Reading a minibinder interface with chorismate mutase

The target is chorismate mutase AroH from Bacillus subtilis: MMIRGIRGATTVERDTEEEILQKTKQLLEKIIEENHTKPEDVVQMLLSATPDLHAVFPAKAVRELSGWQYVPVTCMQEMDVTGGLKKCIRVMMTVQTDVPQDQIRHVYLEKVVVLRPDLSLTKNTEL

The starting design is an 81-residue minibinder: SREEIREAQEKMDKLDPDKFGSLSYKETKEVNAFAAAISIQLIKMIKEAEASGAPQEEIALLKRMRRRMDRILDYLMNFLV

Predicted starting complex, target first:
Amino acid sequence: MMIRGIRGATTVERDTEEEILQKTKQLLEKIIEENHTKPEDVVQMLLSATPDLHAVFPAKAVRELSGWQYVPVTCMQEMDVTGGLKKCIRVMMTVQTDVPQDQIRHVYLEKVVVLRPDLSLTKNTEL
Amino acid sequence: SREEIREAQEKMDKLDPDKFGSLSYKETKEVNAFAAAISIQLIKMIKEAEASGAPQEEIALLKRMRRRMDRILDYLMNFLV
């Protein structure tokens, strides 16, 4: 067992509780699916949101994940870099795993995919 | 084709991760766009090679090149998102 970081990022179109929770949940579910993550193996979860999001703590989305009640989650305000993505929610999940560091599957959804257009072409090409 | 592989390798040789730390945010976005274009090219070449029954050695080479590009792109994402 090694300790690894899994990154994720997504965006919302509107600063609403509904959309923030929906997009955060989708991001977390994709990270879990891609990396076969078990809640008992998660050391901690850090979430950040850019300053243009105000409606809710994205961490509230974890309540919609069955079995994740003991995973510590903290929300932070993200850097507001000129030219950076707006309305962006990011995840750093620290996990115990046997997966080599260079085989961890980071997840980028919604408008973040503009930085990784290659990922939209390979969803089912390399399993 | 072997010409396409050589061209892709030449593009990949222009990327030096040791020099990425000196890039501005704008320059990092430009390098990322260049790297992503190479990855897209490699994905297409792999699909074509598999569909045409190209030699397994050629397909394995393309997949190694693509895996290297995946690592470069993941590294760049640390500075863009």

The site centres on the target's L115 to T122 stretch, where nonpolar L115, P117 and L121 mix with charged R116 and D118. The binder's third helix lies along it. The fourth helix reaches toward target D102, H106 and Y108, and the binder's last residue sits by target R7, L85 and R90. All structures and outcomes here are model predictions, untested by experiment.

The first mutant, R6->K/K11->A/A36->S/M77->L, is predicted to bind more weakly than the starting design. Binder positions 6 and 11, in the first helix, make no lasting target contact, and serine at 36 rests against target P117 as alanine does. In the fourth helix, leucine at 77 keeps methionine's packing against target Y108, L115 and R116, but the backbone hydrogen bond to target R7 disappears. That loss may matter, though no substitution is isolated.

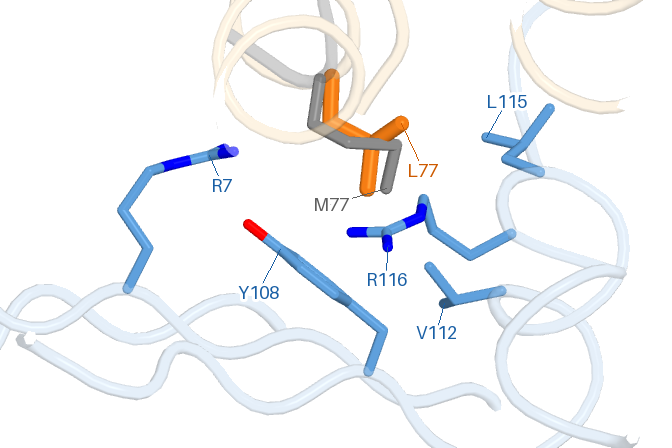
M77->L beside target R7, Y108, L115 and R116, with the old side chain gray, the new one orange and target residues blue. Dashes in these pictures mark polar contacts in a single prediction; the text counts only contacts that most of the models share.

In the Y25->L mutant, the modelled interaction with the target is preserved. This third-helix tyrosine lies against target loop residues G83 and G84, while leucine reaches only G83. The aromatic ring seems to add little, and the starting design stays.

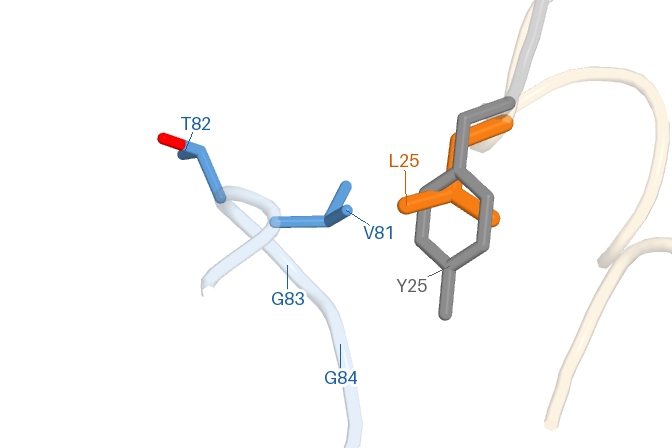
Y25->L beside target residues V81 to G84.

With D70->N, the predicted affinity rises. The binder's aspartate, in the fourth helix, puts a negative charge close to target D118. Asparagine is similar in size but neutral, and it hydrogen bonds to target R116. Binder S39 also gains a hydrogen bond to target D118, and binder L80 meets target L115. The likely benefit is removing repulsion while keeping a polar group. This becomes the best design so far.

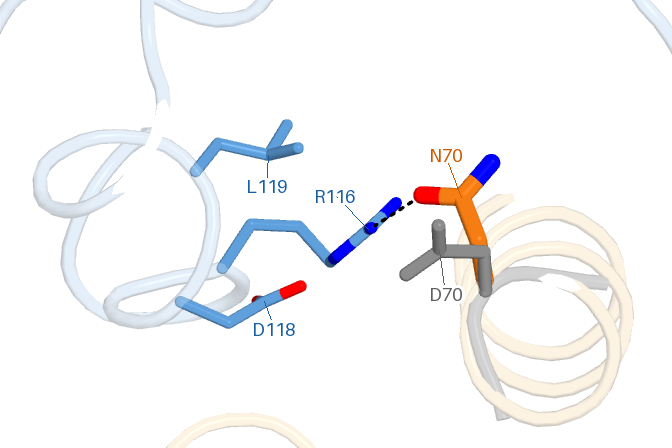
D70->N with target R116, D118 and L119.

For S1->G/Y25->H/Q56->K/L73->Q, the computed affinity improves. Binder positions 1 and 56 have no steady contacts, and histidine at 25 only grazes target G83. Glutamine at 73, in the fourth helix, retains leucine's packing against target R116 and adds a hydrogen bond to target D118. That aspartate also gains a salt bridge with binder R66, while losing its bond to binder S39. An amide plausibly suits this charged patch, but the gain belongs to the group, and all four substitutions carry forward.

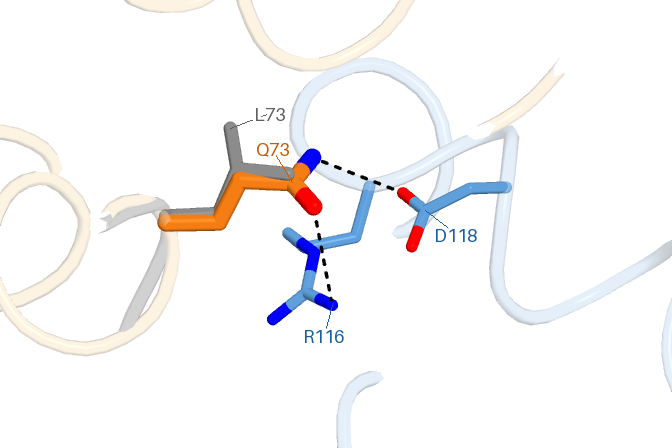
L73->Q with target R116 and D118.

Binding after I43->Y/R66->M/N78->Y/V81->W is predicted to be far worse than that of the best design so far. Beforehand, binder I43 nestles against target D118, L121 and T122, binder R66 pairs with D118, and binder N78 brushes target R7. The binder's terminal V81 fits against target L85, R90 and Y108. The mutant cannot be placed reliably, so its contacts are unknown. Crowding by three large rings and loss of a salt bridge are reasonable guesses.

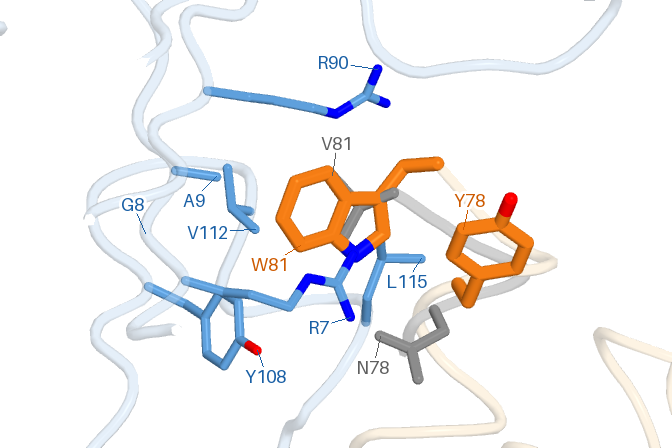
V81->W/N78->Y near target R7, R90, Y108 and V112.

R2->K/E50->K/Q73->L/D74->N comes out equivalent to the best design so far in predicted binding. Binder positions 2 and 50 stay out of steady contact. Leucine at 73 gives up the hydrogen bond to target D118, while binder S39 regains one. At 74, aspartate's salt bridge to target R116 and packing against target H106 give way to an asparagine hydrogen bond to R116. A neutral polar partner may suffice, or a new salt bridge between binder R67 and target D102 may compensate. The set is not kept.

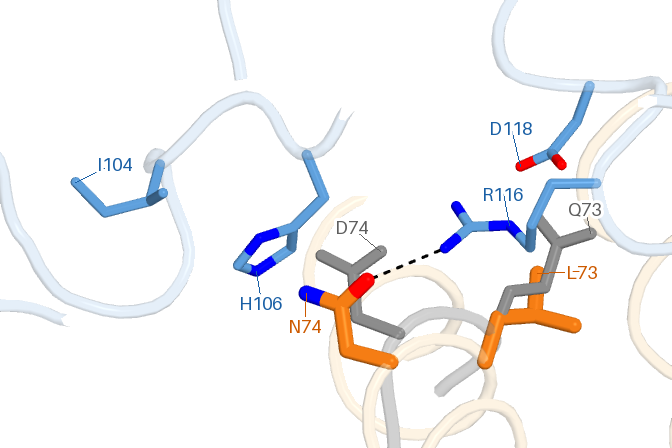
D74->N/Q73->L with target I104, H106, R116 and D118.

In the A36->S/R66->K/M69->L/M77->L mutant, the modelled interaction is greatly weakened. Locally, little changes: binder S36 still touches target P117, lysine at 66 keeps arginine's partners, and position 69 has no lasting contact. Leucine at 77 retains the backbone bond to target R7 this time, but loses target L115. Elsewhere, binder N70 loses its bond to target R116, and binder I40 and I43 slip off target P117 and D118, respectively. This suggests a shifted fit, though the contacts do not clearly explain so large a drop.

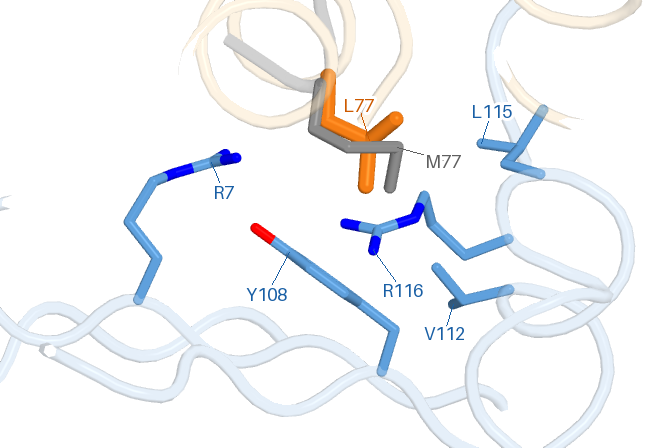
M77->L among target R7, Y108, V112, L115 and R116.

With H25->Y/Q73->L, the expected affinity stays where it was. Both positions return to their starting residues. Tyrosine lies against the target's own V81, and leucine keeps contact with target R116 without bonding to target D118. Binder R66 trades its salt bridge for a hydrogen bond to target T122. Since this reversal costs nothing evident, the Q73 hydrogen bond is a doubtful explanation for the earlier four-substitution gain. The binder keeps H25 and Q73.

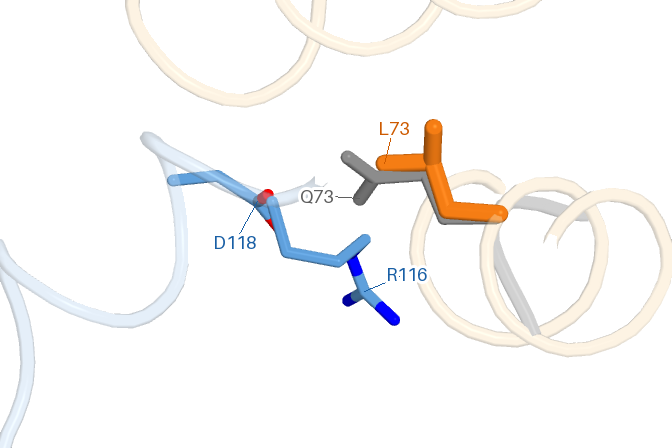
Q73->L next to target R116 and D118.

For R67->K, the predicted affinity holds steady. This fourth-helix arginine only skims target L127, and lysine finds no regular partner. Exchanging one positive side chain for another at the rim appears to matter little on its own, and the arginine stays.

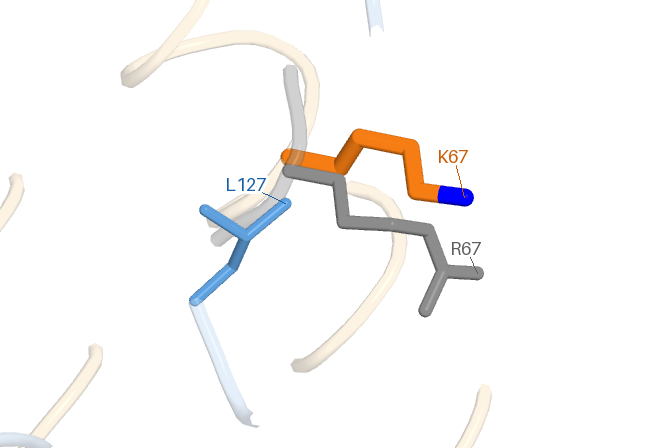
R67->K with target L127.

Computed binding after R66->E/N78->W is much worse than that of the best design so far. Arginine at 66 forms a salt bridge with target D118 and leans on target L127, whereas glutamate faces the like charges of target D118 and E126. Tryptophan at 78 makes fuller contact with target R7 than asparagine does. Charge repulsion is the natural suspect, although the bulky ring could contribute.

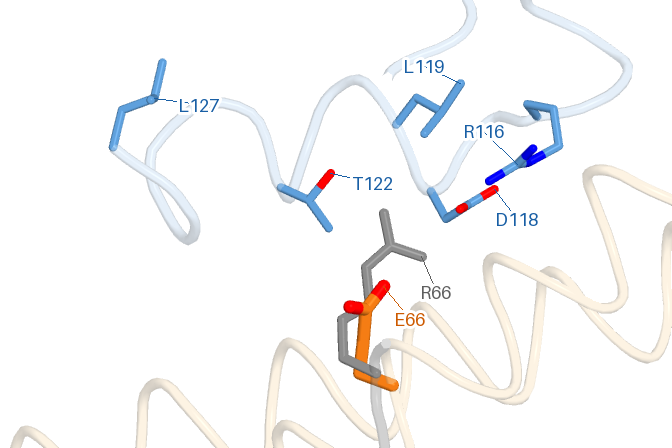
R66->E with target R116, D118, T122 and L127.

R66->I/D74->L is predicted to bind far more weakly than the best design so far. The original side chains form two salt bridges, binder R66 to target D118 and binder D74 to target R116. No trustworthy arrangement emerges for the mutant, but neither hydrocarbon replacement can pair with a charge, which probably makes them a poor match for this patch.

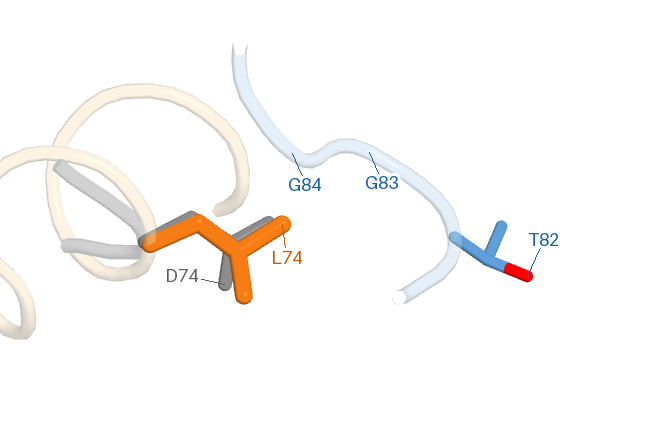
D74->L, with the old binder laid onto the new pose, near target T82, G83 and G84.

In the K11->E/R67->K mutant, the modelled interaction is strengthened. Where arginine only skims target L127, lysine at 67 now lies against target D102 and forms a salt bridge with it. Binder I46 and K63 also pick up contact with L127. Because R67->K alone makes no clear difference, glutamate at 11 appears to matter, by itself or together with the lysine. Position 11 has no steady target contact before or after, so the contacts do not show how. Both substitutions carry forward.

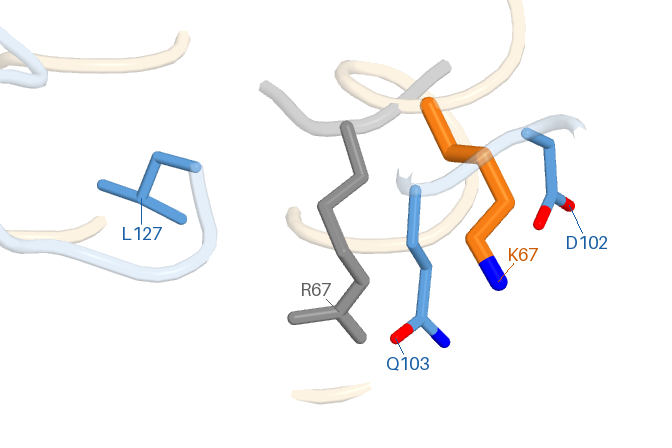
R67->K with target D102, Q103 and L127.

With M77->Y/V81->Q, the predicted affinity falls sharply. Binder M77 sits against target Y108, L115 and R116, binder V81 sits against target L85, R90 and V112, and both backbones hydrogen bond to target R7. The mutant's placement is too uncertain to read contacts from. A rigid ring may not fit where flexible methionine does, and polar glutamine may be a poor stand-in for compact valine.

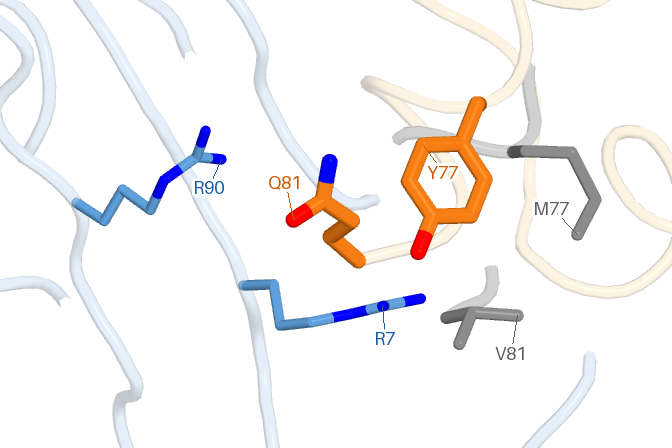
M77->Y/V81->Q, with the old binder laid onto the new pose, near target R7 and R90.

For N70->D/V81->K, the computed affinity declines steeply. Aspartate at 70 turns the hydrogen bond with target R116 into a salt bridge, but restores the like charge beside target D118. Lysine at 81 loses valine's packing and its bond to target R7, making only a backbone hydrogen bond with target L85. The earlier single substitution suggests that aspartate accounts for some of the loss, and the missing terminal packing probably adds to it.

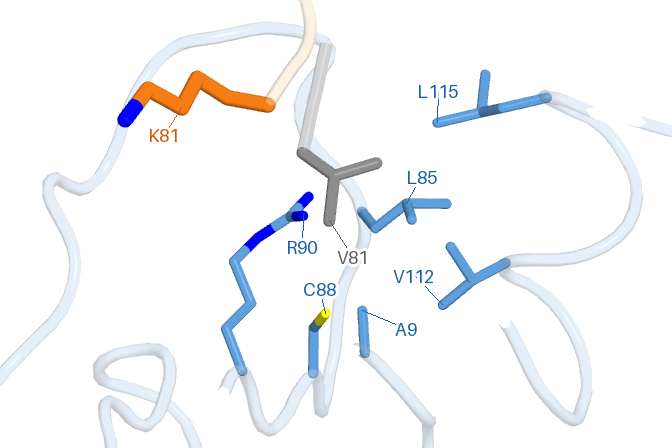
V81->K among target A9, L85, R90 and V112.

Binding after A36->S/S39->M/Q73->I/M77->L is expected to be far worse than that of the best design so far. All four positions touch the target beforehand: binder A36 and S39 meet target P117 and D118, binder Q73 bonds to D118, and binder M77 covers target Y108 and L115. The mutant has no dependable pose to compare. A36->S and M77->L only ever appear together, always with a predicted loss, so their effects cannot be separated.

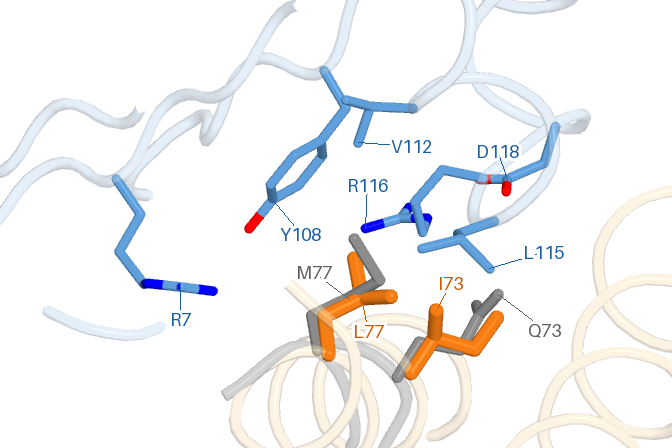
M77->L/Q73->I with target R7, Y108, L115, R116 and D118.

The best design overall carries S1->G/K11->E/Y25->H/Q56->K/R67->K/D70->N/L73->Q. It is predicted to bind far better than the start, with moderate confidence in the modelled interface.

Its sequence is: GREEIREAQEEMDKLDPDKFGSLSHKETKEVNAFAAAISIQLIKMIKEAEASGAPKEEIALLKRMRKRMNRIQDYLMNFLV

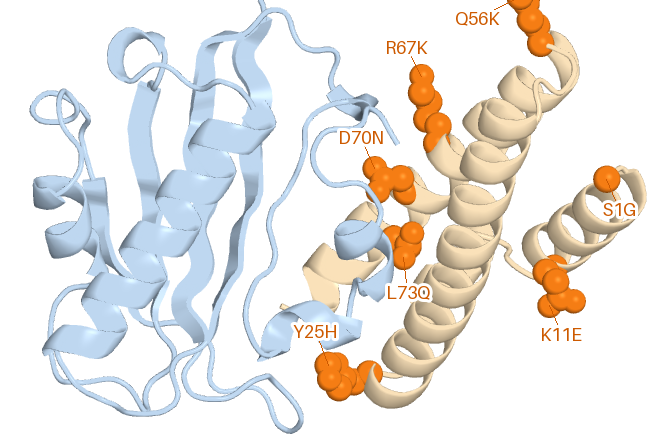
The final complex, with the target pale blue, the binder pale orange and side chains that differ from the start as orange spheres.

The predictions favor a binder that answers the target's R116 and D118 with well-placed polar side chains. The clearest preference is for neutral asparagine over aspartate at binder position 70. Arginine at 66 and aspartate at 74 supply salt bridges, and asparagine at 74 is tolerated in one combination. Position 73 accepts glutamine or leucine, and position 25 is similarly forgiving. Lysine at 67, reaching target D102, is favored alongside glutamate at 11.

Around that polar centre, the favored design packs binder A36, I40 and I43 along target P117 to T122, with flexible methionine at 77 and small, nonpolar valine at 81 holding the end near target R7. The predictions argue against acidic residues at 66 or 70, nonpolar replacements for both salt bridges, bulky or polar residues at 81, and serine at 36 paired with leucine at 77. Apart from position 70, these cautions rest on mutants with several substitutions, so they apply most firmly to the combinations tried.